# Substitutions in a minibinder against a cyanobacterial DUF4168 protein

The target is a DUF4168 domain-containing protein from unclassified Cyanobacteriota.

Target sequence: MIKRILTGSSIFVLLLLSGLPAQAQTQDPAPQSPEAAPEPEAAPEVDVSADEVQKFANAIREMQQIQDEAHNQAIQVLEQSGLSPDRFNEILRSQREPEAPPSTAITPDEQQQFDQAYNQILQIRQDTESRMEQAIIQEGLEIERFNQIFAMVQQSPELRQQVEQILQQGERTSRLS

Starting binder sequence: SFEEKLKSLLEKAAKKNPEAQYLLIFFRLAEDDGPPPSLRRVLYALYYIIIEKILKEEEKEKQ

The two are predicted to dock like this:
């Protein structure tokens, strides 16, 4: 049994710098506007209020908790399935990739165990996505606005630092030892 | 890509860590039914965080 370590590592926001498909969002042809004055003053905190940064960070914290709960639930489903994780992944891969057959034939019992666990995990995932959307809305952010703030946080070291500080403050208050 | 990097890290961890094997399953399900575009960025970030936690715990166990 793995001990629960409440490490909602607030540093993880900083790791988003180079890990996401940063250019995929703006594949529009760059406007070739004649030399507009280069206004560097990046979309600064003026475009995102301190209140919105707080709401954003609160939503991220809740989404981390929701994700952790979902993964724990999925682990429990798989542990109760009768299939080892290795075997479950093997069966799953074989159904996705015809070129990756299982090492041994799938027995009828295994197929039934797989189908039952697969459907339960699918439900957990769908519920998780709904809960994450609700976490954003309950903070008072529209989802579109949340994503705008997320993109700004990815591009602004100052916004990332603000979010990180808020997440660390919440983590400190939840520590018991 | 970041998605491919995540999958590679998960697959490596899953060869030796049963908890990572479970998380790989969850990740593969996300590939099939893909999260709504509005949640895609944050979900991938959350997956990376979980993988990082697993890898750090594996380092501690080797101590």
């Amino acid at each position: 049994m793995i001990k629960r370590i409440l490490t909602g590592s607030s540093i993880f926001v900083l790791l988003l710098l180079s890990g996401l498909p940063a250019q995929a969002q703006t594949q529009d042809p760059a406007p070739q506007s004649p030399e507009a004055a280069p206004e560097p003053e990046a979309a600064p905190e003026v475009d995102v209020s301190a209140d919105e940064v707080q709401k954003f960070a609160n939503a991220i914290r809740e989404m981390q908790q929701i994700q952790d709960e979902a993964h724990n639930q999925a682990i429990q489903v798989l542990e109760q399935s009768g299939l080892s994780p290795d075997r479950f992944n093997e069966i799953l891969r074989s159904q996705r990739e015809p070129e990756a057959p299982p090492s041994t034939a799938i027995t009828p019992d295994e197929q039934q165990q797989f189908d039952q666990a697969y459907n339960q995990i699918l439900q957990i995932r769908q519920d998780t996505e709904s809960r994450m959307e609700q976490a954003i809305i309950q903070e008072g952010l529209e989802i579109e606005r949340f994503n705008q703030i997320f993109a700004m946080v990815q591009q602004s070291p100052e916004l990332r630092q603000q979010v990180e500080q808020i997440l660390q403050q919440g983590e400190r208050t939840s520590r018991l030892s | 890509s970041f998605e491919e990097k995540l999958k590679s890290l998960l697959e490596k961890a899953a060869k030796k860590n049963p908890e990572a094997q479970y998380l790989l399953i969850f990740f593969r399900l996300a590939e099939d039914d893909g999260p709504p575009p509005s949640l895609r960025r944050v979900l991938y970030a959350l997956y990376y965080i979980i993988i990082e936690k697993i890898l750090k715990e594996e380092e501690k166990e080797k101590q």

All structures and binding outcomes here are computer predictions, not measurements.

## Around target His71 and the binder's first helix

The first mutant carries isoleucine in place of Leu23 (binder helix 2) and histidine in place of Tyr47 (helix 3), both originally against target His71. It ranks level with its parent, the starting design, and is set aside. His47 hydrogen-bonds to target Gln67 and His71 while Ile23 only grazes His71, so gain and loss may cancel.

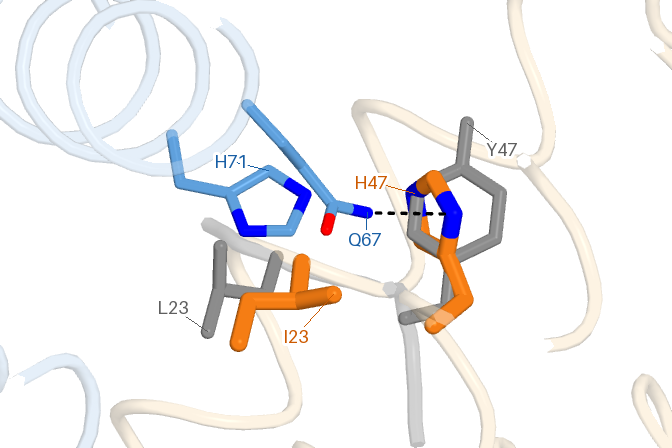
Histidine in place of Tyr47 and isoleucine in place of Leu23 near target Gln67 and His71, with old side chains gray, new ones orange and target residues blue. In every panel, a dashed line is a polar contact in that particular model; only those that persist from model to model count as bonds in the text.

Next come tyrosine in place of Phe2, which brushes target Gly19 from helix 1, and lysine in place of Leu24, which brushes target Asn89. Predicted binding is essentially unchanged, and the parent stays. Tyr2 meets target Leu20, while Lys24 sits near the like-charged target Arg93.

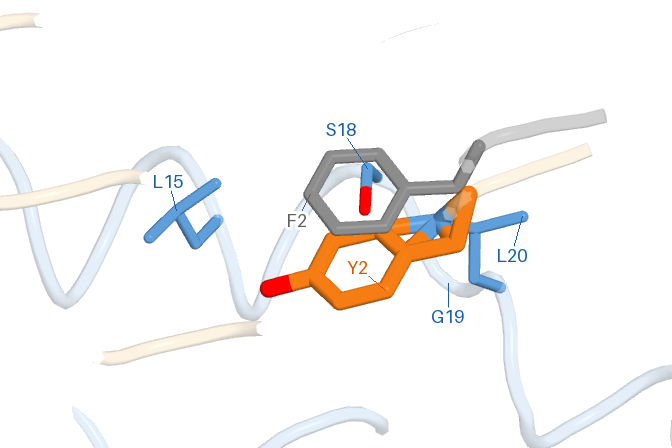
Tyrosine in place of Phe2, with target Leu15, Ser18, Gly19 and Leu20.

## The faces around target Met132 and Asn89

Methionine in place of Leu43 alters a helix 3 residue in faint contact with target Gln67, Glu129 and Met132. The substitution is predicted to strengthen binding, and this mutant becomes the parent. Met43 rests against Glu129 and Met132, probably because its longer, flexible chain spans a gap that leucine leaves.

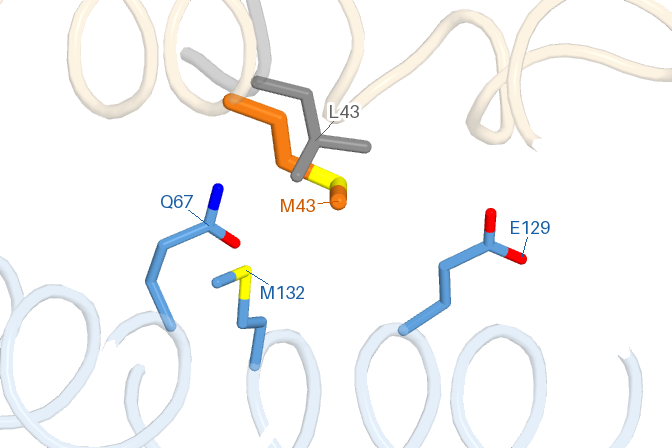
Methionine in place of Leu43, with target Gln67, Glu129 and Met132.

Alanine in place of Ile25, which lies against target Leu78, Phe88 and Asn89, is paired with methionine in place of Phe2, here beside target Leu17. The ranking hardly moves, and neither is kept. Ala25 retains Phe88 and makes a backbone hydrogen bond to Asn89, while Met2 touches target Ser18. Bulk at position 25 appears dispensable in this pairing.

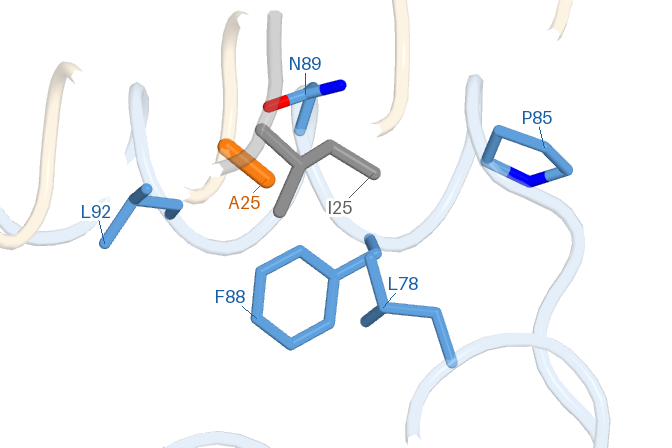
Alanine in place of Ile25, with target Leu78, Pro85, Phe88, Asn89 and Leu92.

Tyrosine in place of Arg28 replaces a residue that hydrogen-bonds to target Asn89 and leans on Leu92. The mutant ranks about the same and is dropped. Tyr28 keeps Leu92 and a backbone hydrogen bond to target Arg96, suggesting that the lost Asn89 bond contributes little.

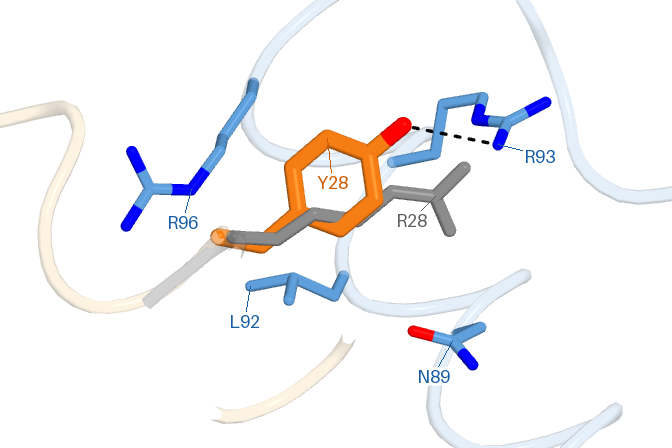
Tyrosine in place of Arg28, with target Asn89, Leu92, Arg93 and Arg96.

Valine in place of Leu39 shortens a helix 3 side chain lying against target Glu129 and Glu133. This is predicted to stabilize the complex and is carried forward. The binder shifts, and Val39 also reaches target Met63 and Met132. A smaller residue may let the helix seat more snugly.

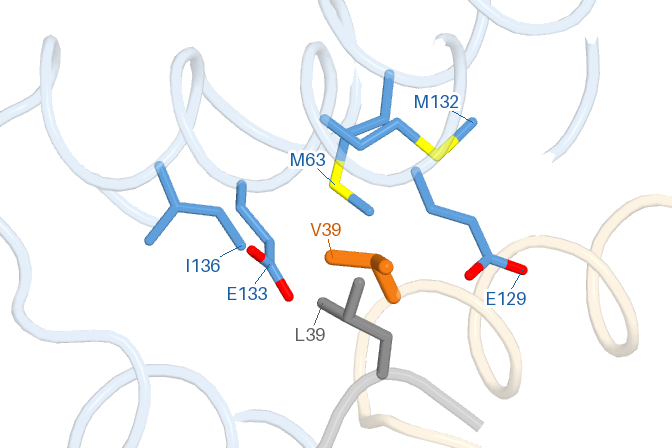
Valine in place of Leu39, with target Met63, Glu129, Met132, Glu133 and Ile136.

Another mutant has arginine in place of Leu29, which contacts target Leu92, Tyr118 and Ile121, and leucine in place of Val42, which contacts target Ile60, Met63, Phe146 and Phe150. It ranks far worse and is discarded. No reliable binding arrangement emerges. Burying a charge at position 29 or crowding position 42 could each be responsible.

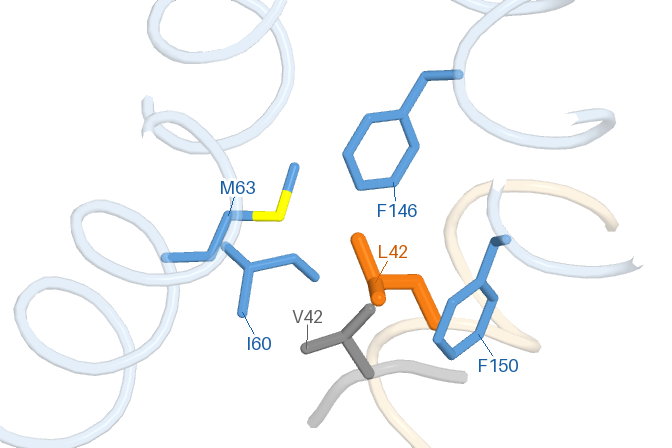
Leucine in place of Val42, with target Ile60, Met63, Phe146 and Phe150.

Glutamine in place of Asp33, the salt-bridge partner of target Arg125, accompanies arginine in place of Met43, now against target Gln67 and Met132. The pair is predicted to weaken binding greatly, so the parent stands. In a shifted pose, Gln33 loses the bridge, and Arg43 pairs with target Glu129 but nears Arg125. Binder Arg40 loses its own bridge to Glu129, so the charge network is probably upset.

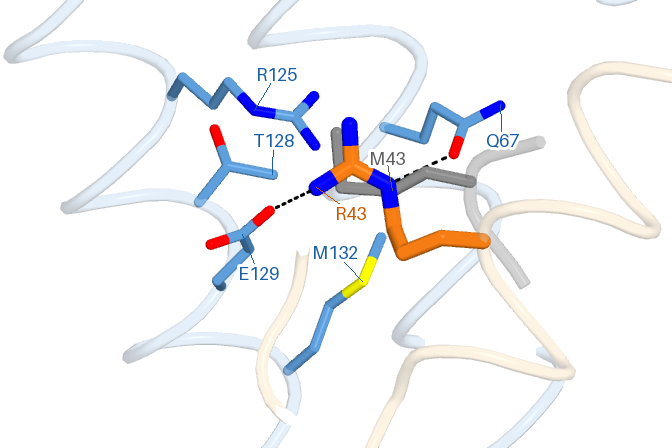
Arginine in place of Met43, with target Gln67, Arg125, Glu129 and Met132.

Leucine in place of Val39 is combined with lysine in place of Arg40. The valine touches target Met63, Glu129, Met132 and Glu133, and the arginine bridges to Glu129. This mutant ranks worse and is not retained. The binder moves, Leu39 loses both methionines, and Lys40 finds no lasting partner. Restored bulk is a plausible cause, though the missing bridge may share responsibility.

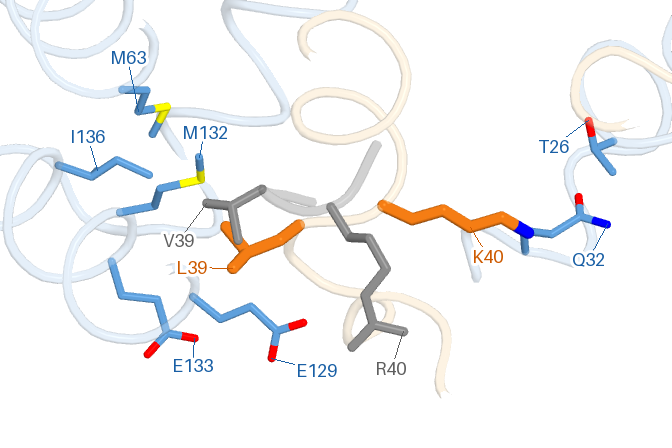
Leucine in place of Val39 and lysine in place of Arg40, with target Met63, Glu129, Met132 and Glu133.

## The Ile75 patch and the interface margins

Isoleucine in place of Tyr22, which covers target Ile75, Leu78 and Pro85, comes with glutamine in place of Lys53, which has no stable target contact in this parent. The mutant ranks better and takes over as parent. As the pose adjusts, Ile22 contacts target His71, Ile75 and Pro85, and binder Phe26 gains target Ala70 and Ile124. Gln53 only skims the target, so a better fit of helix 2 is the likelier explanation, though neither substitution is tested alone.

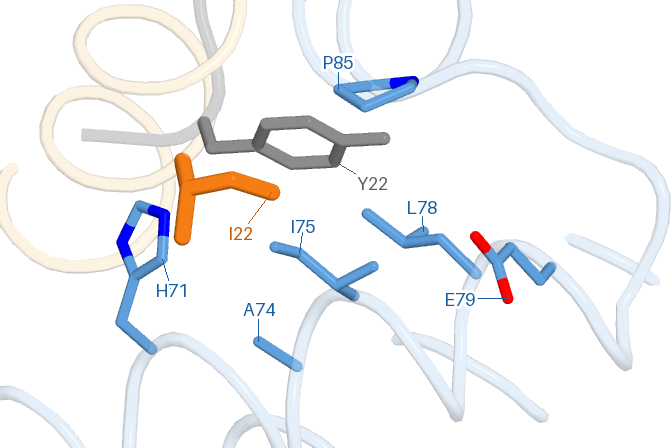
Isoleucine in place of Tyr22, with target His71, Ile75, Leu78 and Pro85.

The following mutant has arginine in place of Ser38, which touches target Ile143, and tyrosine in place of Glu57, which bridges to target Arg4. Predicted binding holds steady, leaving the parent in place. Arg38 adds target Glu144 and preserves a backbone hydrogen bond to Asn147, perhaps offsetting the bridge that Tyr57 cannot make.

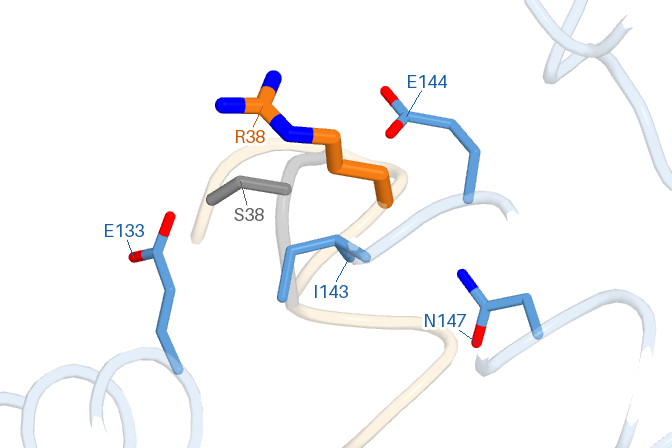
Arginine in place of Ser38, with target Glu133, Ile143, Glu144 and Asn147, and the old binder overlaid on the new pose.

Leucine in place of Ile25 reshapes a side chain nestled among target Pro85, Phe88, Asn89 and Ile121. It is predicted to destabilize the complex and is dropped. Leu25 keeps Phe88 and Ile121 and bonds to Asn89 through its backbone, but loses Pro85. Since alanine was tolerated in an earlier parent, awkward branching seems a better explanation than insufficient hydrophobic surface.

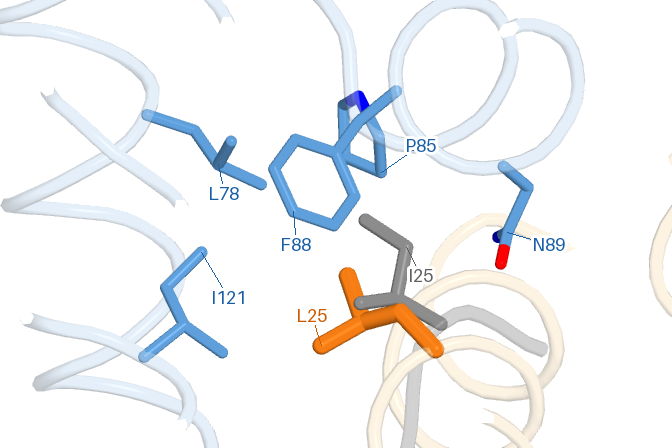
Leucine in place of Ile25, with target Pro85, Phe88, Asn89 and Ile121.

Arginine in place of Glu31, which bridges to target Arg96, is tried with leucine in place of Ile49, which touches target Ile11. The two designs rank alike, and the parent remains. Arg31 has no steady partner and Leu49 moves to target Leu15, suggesting that neither original contact is essential.

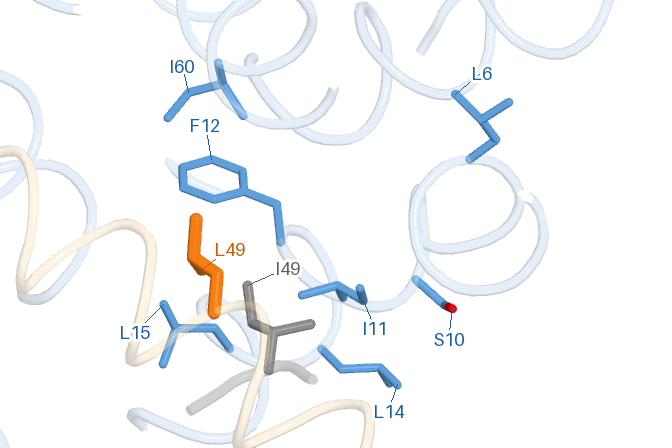
Leucine in place of Ile49, with target Ile11, Leu15 and Ile60.

## Helices 2 and 3 against target Glu133 and Gln67

Glutamate in place of Pro18, which makes no consistent target contact, joins alanine in place of Val39, which touches target Met132 and Glu133. Together they are predicted to strengthen binding, and both are kept. The binder resettles, with Glu18 against target Ile75 and Ala39 against Glu133. This fits a preference for small residues at position 39, but Glu18 may also contribute.

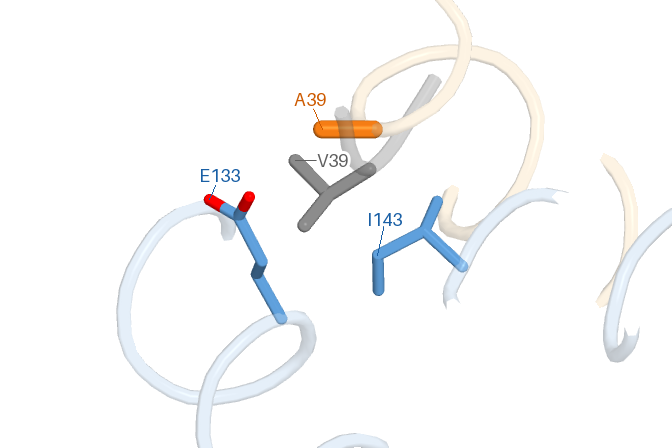
Alanine in place of Val39, with target Glu133 and Ile143, and the old binder overlaid on the new pose.

Asparagine in place of Phe26 removes a ring lying against target Ala70, Ile121, Ile124 and Arg125, while valine in place of Leu46 trims a residue contacting target Met63, Gln64, Gln67 and Met132. The mutant ranks worse and is set aside. Asn26 makes only glancing contacts and Val46 loses Gln64. Reduced hydrophobic burial probably explains the decline, though the two effects cannot be separated.

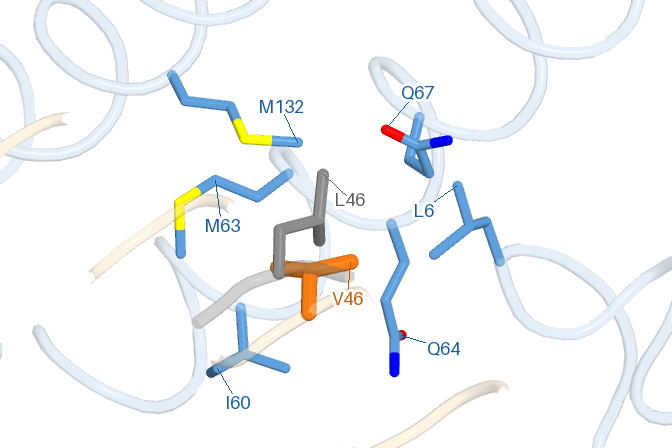
Valine in place of Leu46, with target Met63, Gln64, Gln67 and Met132.

Serine in place of Leu23 changes a residue now resting on target Gln67. Predicted binding weakens sharply, and the parent is retained. Ser23 hydrogen-bonds to target His71, but the pose shifts, and binder Glu18 and Ile25 lose target Ile75 and Pro85, respectively. Given the earlier tolerance of isoleucine, this position seems to need nonpolar bulk.

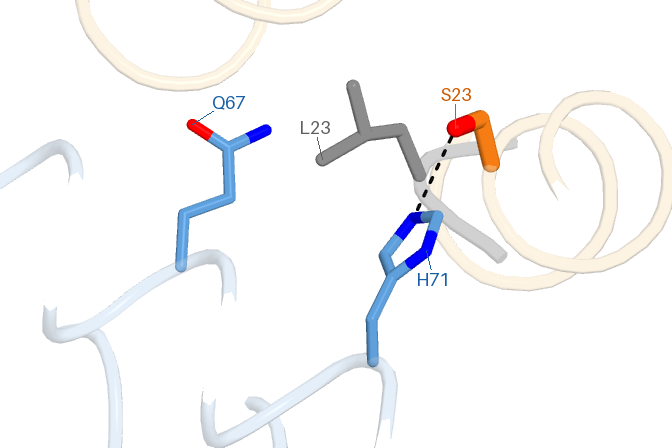
Serine in place of Leu23, with target Gln67 and His71.

## What the target asks of a binder

The best design carries Glu18, Ile22, Ala39, Met43 and Gln53. It ranks far better than the start, with a confidently predicted interface.

Final binder sequence: SFEEKLKSLLEKAAKKNEEAQILLIFFRLAEDDGPPPSARRVMYALYYIIIEQILKEEEKEKQ

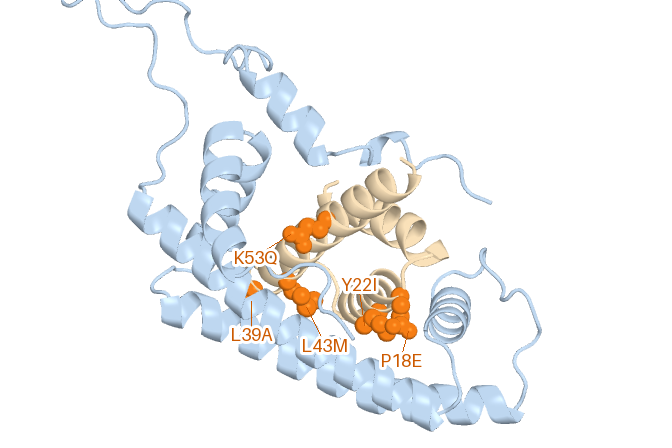
The final complex, with the target pale blue, the binder pale orange and side chains differing from the start as orange spheres.

The predictions favor a largely hydrophobic interface carried by binder helices 2 and 3. On helix 2, they favor an aliphatic residue at 23 and isoleucine over leucine at 25. Paired substitutions also point to isoleucine at 22, phenylalanine at 26 and leucine at 29, the latter two facing the patch around target Ile121.

On helix 3, they favor a small residue at 39 beside target Glu133 and methionine at 43 against target Met132. Less certainly, they support keeping Val42 and Leu46 against target Met63, and the salt bridges from binder Asp33 to target Arg125 and binder Arg40 to target Glu129.

The changes to avoid are serine at 23, leucine at 25 or 39 and, judging from pairs, arginine at 29 or 43 and a small polar residue at 26. Throughout, side-chain fit appears to count for more than an added hydrogen bond.